Biochemist: The target is 6-carboxy-5,6,7,8-tetrahydropterin synthase from Syntrophomonadaceae.

Target sequence: MPYYLTVSQNFEAAHYLSGYSGNCANIHGHTWKVEVTIVGSQLDSIGMLVDFRDIRRELAAVLVQFDHALINEIAPFDKINPTSENLAFFIYQHMKGQFAGYRLESVKVWESEHAWAVYKEEE

Starting minibinder: GEEVERLTYPKKDVKFPFVVEHDGEKRIIVKFKDGTFETIEVSADLDVEIREEEDEVIIIVRE

Predicted complex (target, then binder):
């Protein structure tokens, strides 16, 4: 029976979407929320799959570049639109393989309190 | 609506301004070219207009 562990972190950043008609083509900001879910079956001797602080530290290392920044200035978002979908993929790829003994299940990126994108791999 | 606050910054100092709204609060963030930023919190009920003029960035808060 697998255990699923989720941590979240917010950051505030501006972005714009090239080729979009409407206000999103202009610089605007969001409080972004990122949720990372890890899955595994094997608990350690004190009953932990992994320390939440280790997950949070890895996530913070990926997100620090975006906080209070214009995301469009940070590769690869200087070449592709910084959508919630593309952010979720980016974060997933940069955290994938960082967790020995368990697996990165999914990354969810909330662009607002009401809308999110999830990236996960089927394997 | 009625203007209740106005903030003015030399455009040469500002990299970009932006506004976020979260949990019923608005925050105006002014990112400066030196990498620092200023945060101004306002009620979510107020309208925020950002005007970029030739020499100034002007932030207007209205009822």
């Amino acid at each position: 029976m697998p255990y699923y562990l989720t941590v979240s972190q917010n950051f505030e950043a501006a972005h714009y979407l090239s080729g979009y008609s409407g206000n999103c083509a202009n610089i605007h900001g969001h409080t972004w929320k990122v949720e990372v879910t890890i899955v595994g079956s094997q608990l350690d001797s004190i009953g932990m799959l992994v320390d939440f602080r280790d997950i949070r530290r890895e996530l913070a290392a990926v997100l620090v570049q975006f906080d209070h920044a214009l995301i469009n200035e940070i590769a690869p978002f200087d070449k592709i639109n910084p959508t919630s979908e593309n952010l979720a993929f980016f974060i997933y790829q940069h955290m994938k393989g960082q967790f020995a003994g368990y697996r990165l299940e999914s990354v969810k990126v909330w662009e607002s309190e009401h809308a999110w994108a999830v990236y996960k791999e089927e394997e | 609506g009625e203007e209740v606050e106005r903030l003015t910054y030399p455009k040469k100092d500002v990299k970009f301004p932006f506004v976020v709204e979260h949990d019923g609060e608005k925050r105006i963030i002014v990112k400066f070219k030196d990498g620092t930023f200023e945060t101004i919190e306002v009620s979510a009920d107020l309208d925020v207009e950002i005007r970029e003029e030739e020499d100034e960035v002007i932030i207007i808060v209205r009822e």

Structural biologist: Every structure and effect on binding here is a computed prediction, not a measurement.

Biochemist: The first trial makes I29Y/F37Q in the starting binder, our initial template. I29 touches target E12 and H68, and F37 also rests on H68. Does the variant gain or lose affinity?

Structural biologist: It loses a great deal of predicted affinity and has no reliable pose, so the template stays. Both substitutions may disturb the nonpolar packing around target H68.

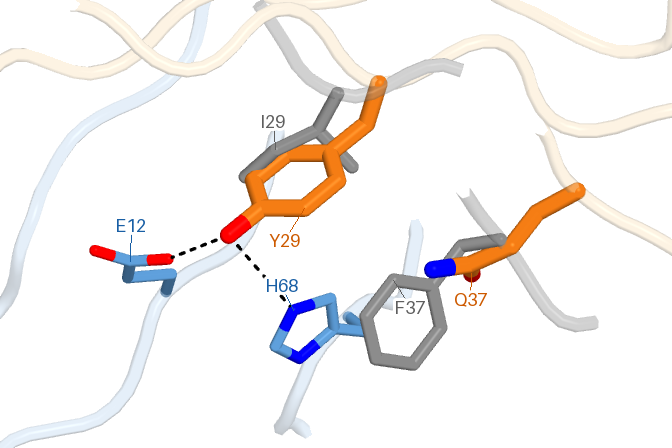
I29Y/F37Q beside target E12 and H68, with old side chains gray, new ones orange and target residues blue. The close-ups each come from a single predicted structure, whose polar contacts are dashed; the description keeps to bonds found in a majority of the models.

Biochemist: Binder F16 lies against target A14, A69 and L70, and binder I29 against E12 and H68. Is the binder improved by F16W/I29K?

Structural biologist: It appears not; modelled binding worsens sharply, with no dependable placement. Tryptophan may be too large for that hydrophobic patch, or lysine may pack poorly where isoleucine sat.

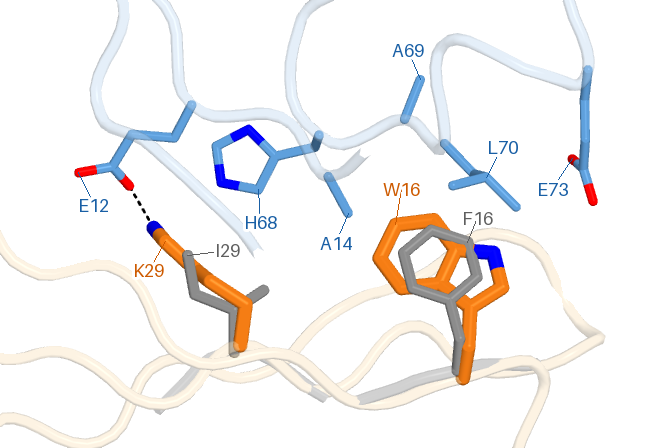
F16W/I29K with target E12, A14, H68, A69 and L70.

Biochemist: Binder K15 forms a salt bridge with target E73, while binder V20 meets target E12, G29 and H30. Would K15V/V20H bind less well than the template?

Structural biologist: Yes, far less well in the prediction, and its position is uncertain. Valine cannot keep the salt bridge, and histidine may crowd the target strand. Either could be responsible.

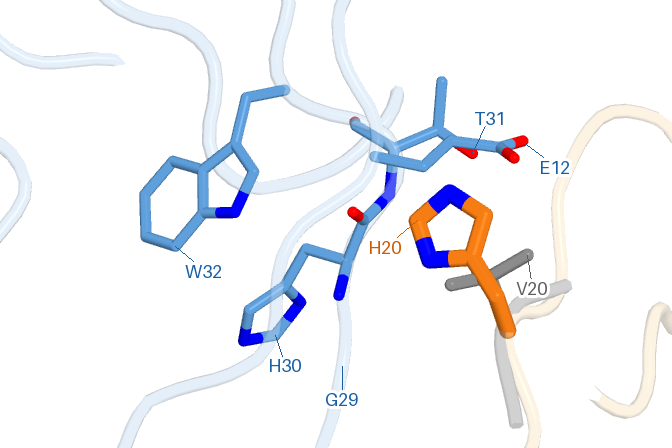
V20H, laid onto the template's pose, near target E12, G29, H30 and T31.

Biochemist: Binder V19 only grazes target G29, and binder K31 hydrogen-bonds to the backbone of target H68. Is V19Q/K31S harmful or helpful?

Structural biologist: Very harmful to predicted binding, with no clear docking arrangement. Serine is probably too short to reach that backbone, though losing a strand-favoring valine could also matter.

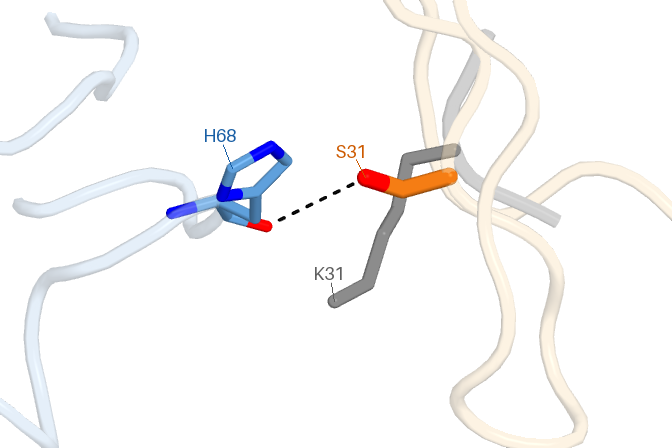
K31S beside target H68.

Biochemist: Next is F18M/F37S. Binder F18, in the second strand, covers target E12, A13, A14 and G29; binder F37, in the fourth, touches H68. Does affinity rise or fall?

Structural biologist: It is predicted to fall steeply, leaving no trustworthy pose. Flexible methionine and small serine may be poor replacements for broad, rigid rings, but their effects cannot be separated here.

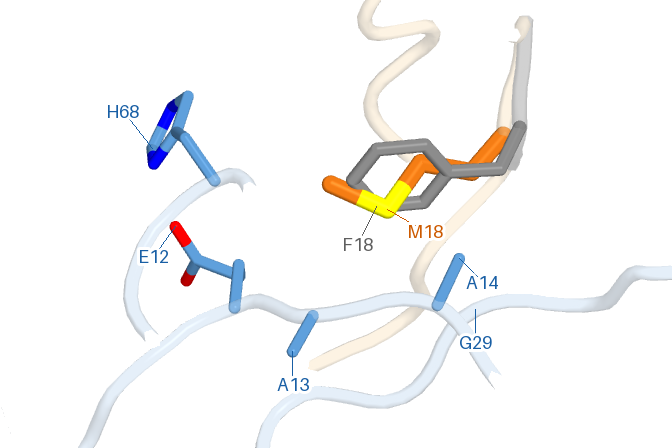
F18M with target E12, A13, A14 and G29.

Biochemist: Binder D23, in a loop, has a backbone hydrogen bond with target E113, although their negative charges sit close together. Does D23F/F37L, which also replaces the ring against target H68, improve the binder?

Structural biologist: Apparently not; computed binding is much worse, and the complex is unresolved. Any relief of charge repulsion seems outweighed, perhaps by an altered loop shape or by losing the ring at binder position 37.

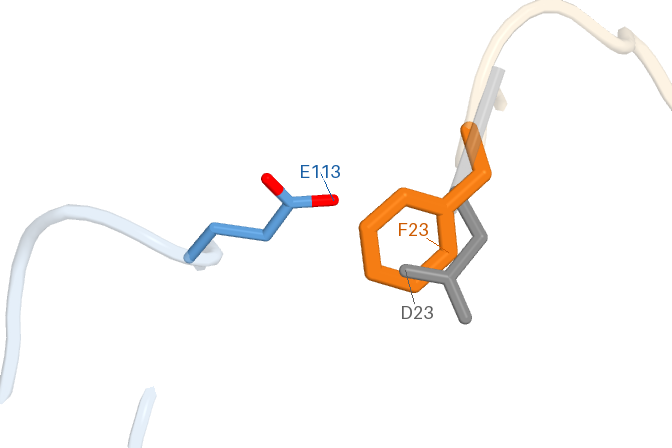
D23F beside target E113.

Biochemist: Binder H22, toward the end of the second strand, contacts target T31 and E113. Would the H22W variant bind less well?

Structural biologist: No, it is expected to bind better, and it becomes the template. W22 keeps those contacts and also reaches target K33, W110 and S112, while binder V20 loses touch with target G29. The larger indole probably helps by covering surface that histidine cannot span, including an aromatic neighbor.

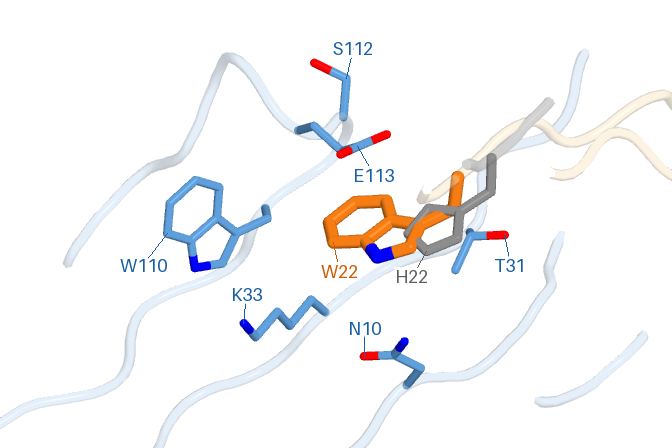
H22W among target T31, K33, W110, S112 and E113.

Biochemist: F18Y/R27K changes the binder's ring over target E12, A13, A14 and G29, along with the arginine that forms a salt bridge to E12. Harmful or helpful?

Structural biologist: Strongly harmful, according to the prediction, with no convincing pose. Both substitutions look conservative, but tyrosine may bury a hydroxyl without a partner, and lysine lacks arginine's reach and hydrogen-bonding geometry.

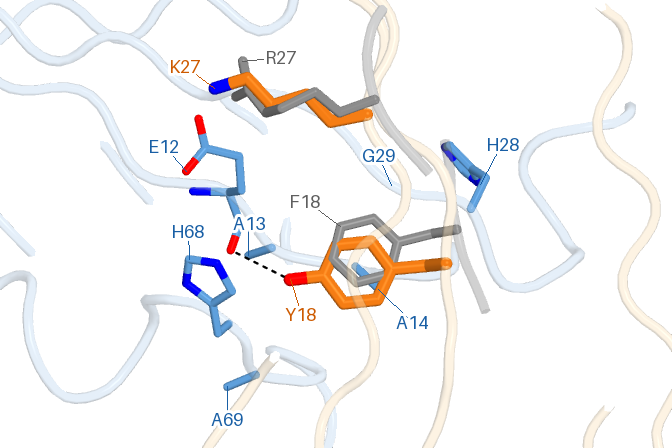
F18Y/R27K with target E12, A13, A14 and G29.

Biochemist: Binder V20 now rests against target E12 and H30. Does V20L alone gain or lose affinity?

Structural biologist: It loses heavily in predicted affinity and cannot be placed with confidence. Since leucine is also hydrophobic, the likely problem is shape: its longer side chain may not fit so near the target strand.

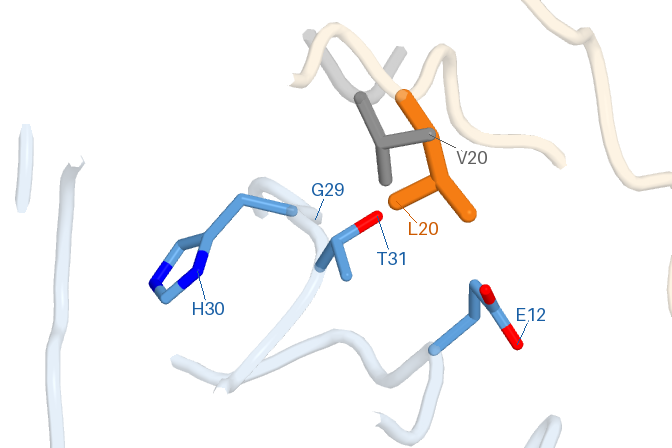
V20L beside target E12, G29, H30 and T31.

Biochemist: Binder W22 spans target T31, K33, W110, S112 and E113, whereas D55, in a binder loop, has no lasting contact. Is W22H/D55E an improvement?

Structural biologist: It appears not; modelled binding worsens, so W22 stays. H22 touches only target T31, binder E55 finds no steady partner, and binder V20 regains target G29. Together with the earlier single substitution, this points to the lost tryptophan packing as the cause.

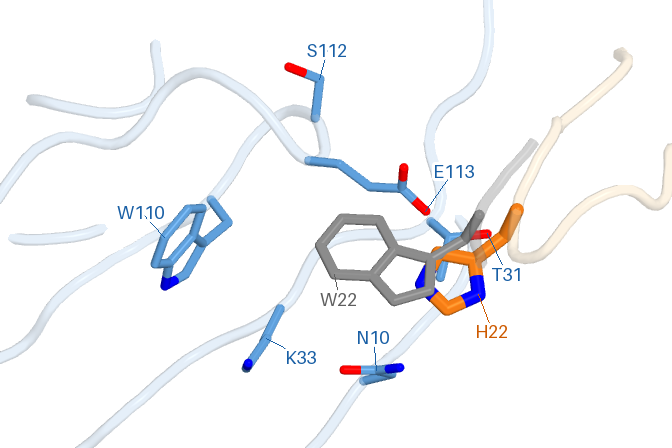
W22H among target T31, K33, W110, S112 and E113.

Biochemist: F18S changes only the binder residue lying across target E12, A13, A14 and G29. Would it bind less well than the template?

Structural biologist: Yes, predicted binding is far weaker, and no reliable arrangement emerges. This isolates position 18. The target's alanines and glycine probably offer a shallow surface that a flat ring covers well and serine leaves bare.

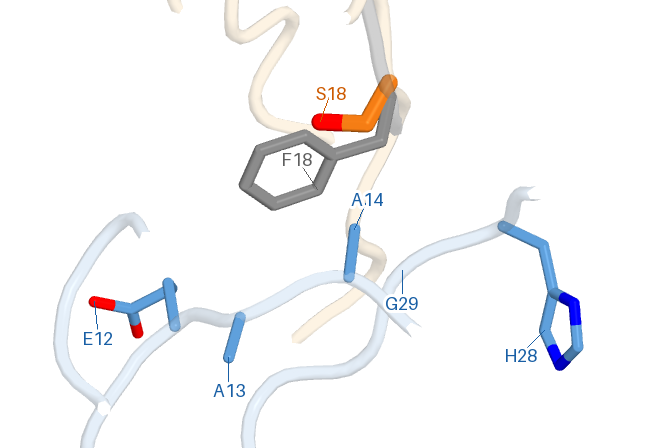
F18S, laid onto the template's pose, with target E12, A13, A14 and G29.

Biochemist: What about V20N/F37Y? The binder's valine contacts target E12 and H30, and its phenylalanine contacts H68. Does the pair help or harm?

Structural biologist: It harms computed binding and is not kept. Yet binder N20 hydrogen-bonds to target E12 and the H30 backbone and lies against G29, H30 and T31, while binder Y37 still meets H68. The contacts don't explain the loss, although stripping water from polar groups may cost more than the new bonds repay.

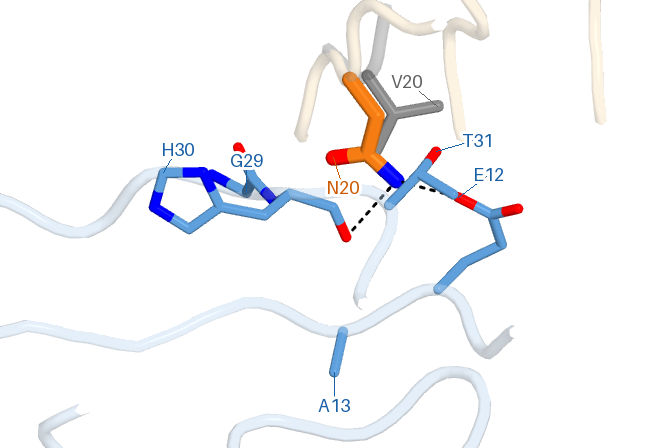
V20N with target E12, G29, H30 and T31.

Biochemist: In F16S/V20E, the binder's old residues touch target A14, A69 and L70, and target E12 and H30, respectively. Is affinity gained or lost?

Structural biologist: Lost, by a wide predicted margin, with the pose left in doubt. Serine would give up most of the hydrophobic contact, and glutamate would bring extra length and a like charge next to target E12. Both may contribute.

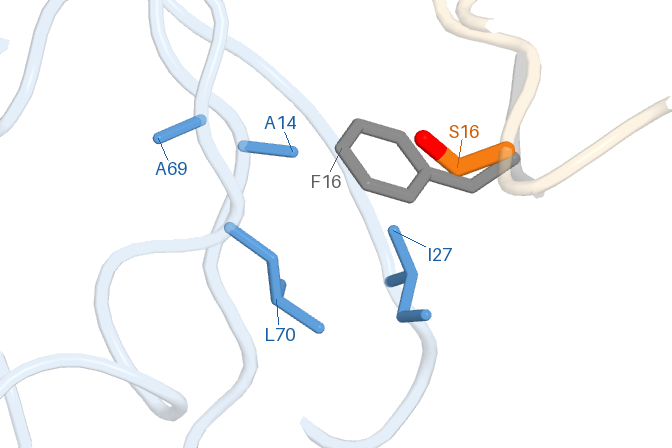
F16S, laid onto the template's pose, near target A14, A69 and L70.

Biochemist: V20A/D23E replaces that same valine beside target E12 and H30, plus the binder's aspartate with its backbone hydrogen bond to target E113. Is the binder improved?

Structural biologist: It appears so; predicted binding strengthens, and both substitutions join W22 in the template. Binder A20 sits against target H30 and T31. Binder E23 keeps the backbone bond, but its charge is no longer close to that of E113. An easier fit, reduced repulsion or both could account for the gain.

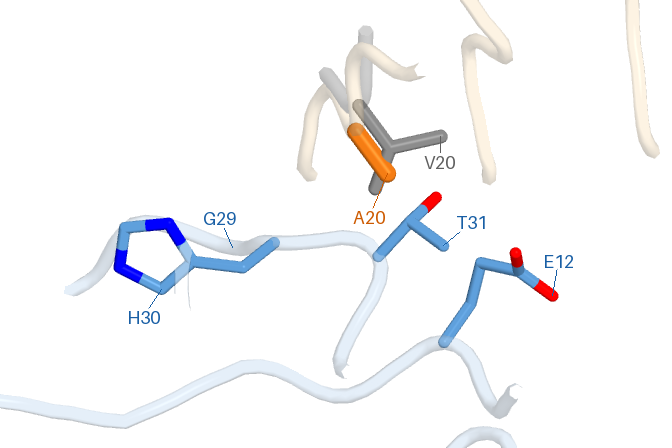
V20A beside target E12, G29, H30 and T31.

Biochemist: Binder E25 and E56, in the third and sixth strands, make no persistent contact with the target. Would E25I/E56G bind less well?

Structural biologist: No, it is modelled to bind better, and both are carried forward. Neither new residue steadily touches the target, and binder R27 now rests against target E12 without its salt bridge. These contacts offer no clear explanation. Removing negative charge might suit a site bearing several glutamates, but that is conjecture.

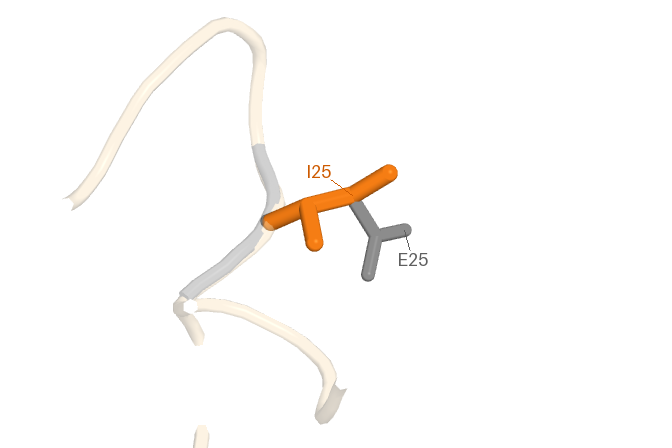
E25I, with no target residue near enough to be drawn.

Biochemist: With binder R27 now lying against target E12, is R27Y harmful or helpful?

Structural biologist: Harmful, apparently, with a large drop in computed binding and no settled pose. Even without the salt bridge, a flexible, positive side chain probably suits this acidic neighbor better than a rigid ring does.

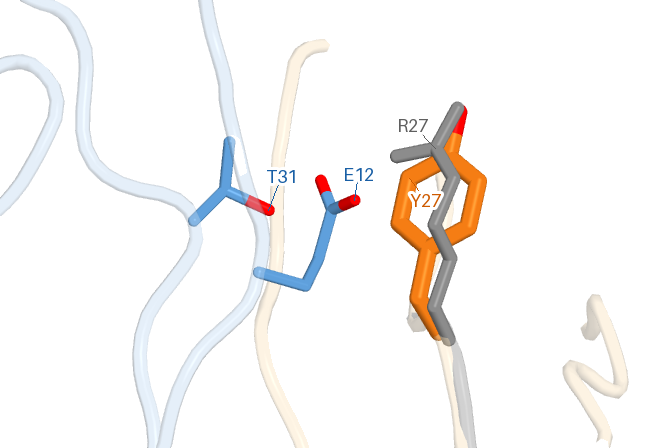
R27Y, laid onto the template's pose, with target E12 and T31.

Biochemist: Binder E23 has its backbone hydrogen bond with target E113, and binder K31 bonds to the backbone of target H68. Does E23I/K31E gain or lose affinity?

Structural biologist: It loses much of its predicted affinity, and its placement is unreliable. Glutamate cannot donate lysine's hydrogen bond, and branched isoleucine may distort the loop, though neither is tested alone.

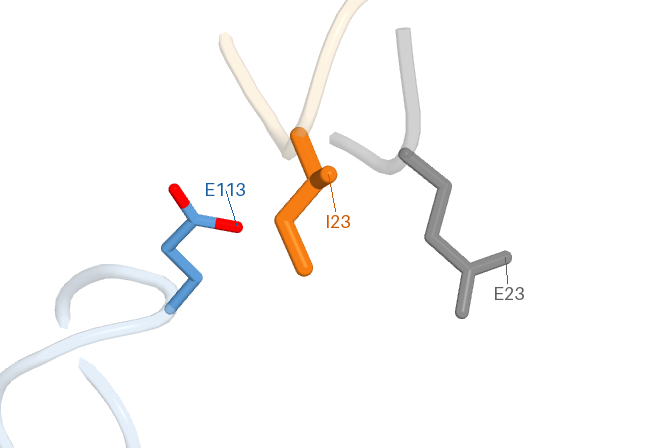
E23I beside target E113.

Biochemist: Which design comes out best overall?

Structural biologist: The one carrying V20A/H22W/D23E/E25I/E56G. It is predicted to bind far better than the starting design, with a confidently modelled interface.

Final sequence: GEEVERLTYPKKDVKFPFVAEWEGIKRIIVKFKDGTFETIEVSADLDVEIREEEDGVIIIVRE

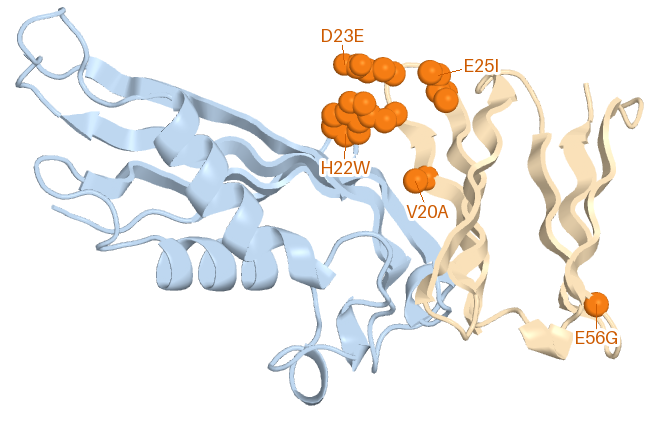
The whole final complex, with the target pale blue, the binder pale orange and side chains that differ from the start as orange spheres.

Biochemist: So what does this target want from a binder?

Structural biologist: The predictions favor an interface centered on the binder's second strand: F16 on target A14, A69 and L70, F18 across target E12, A13, A14 and G29, and W22 reaching toward target K33 and W110. Single substitutions support F18 and W22 most directly. Between them, position 20 seems to need a small side chain, with alanine favored in combination with E23, which keeps the loop's backbone bond to target E113.

Around that strand, the favored design keeps binder K15 paired with target E73, binder R27 beside target E12, and binder I29, K31 and F37 around target H68, supplying nonpolar packing and a hydrogen bond donor. Apart from R27, the evidence for these comes from paired substitutions, as it does for F16 and for removing the glutamates at 25 and 56.

The predictions argue against serine at binder position 18, leucine at 20 and tyrosine at 27. More tentatively, they discourage polar residues at 20, giving up either lysine contact, and replacing the hydrophobic residues at 16, 29 and 37.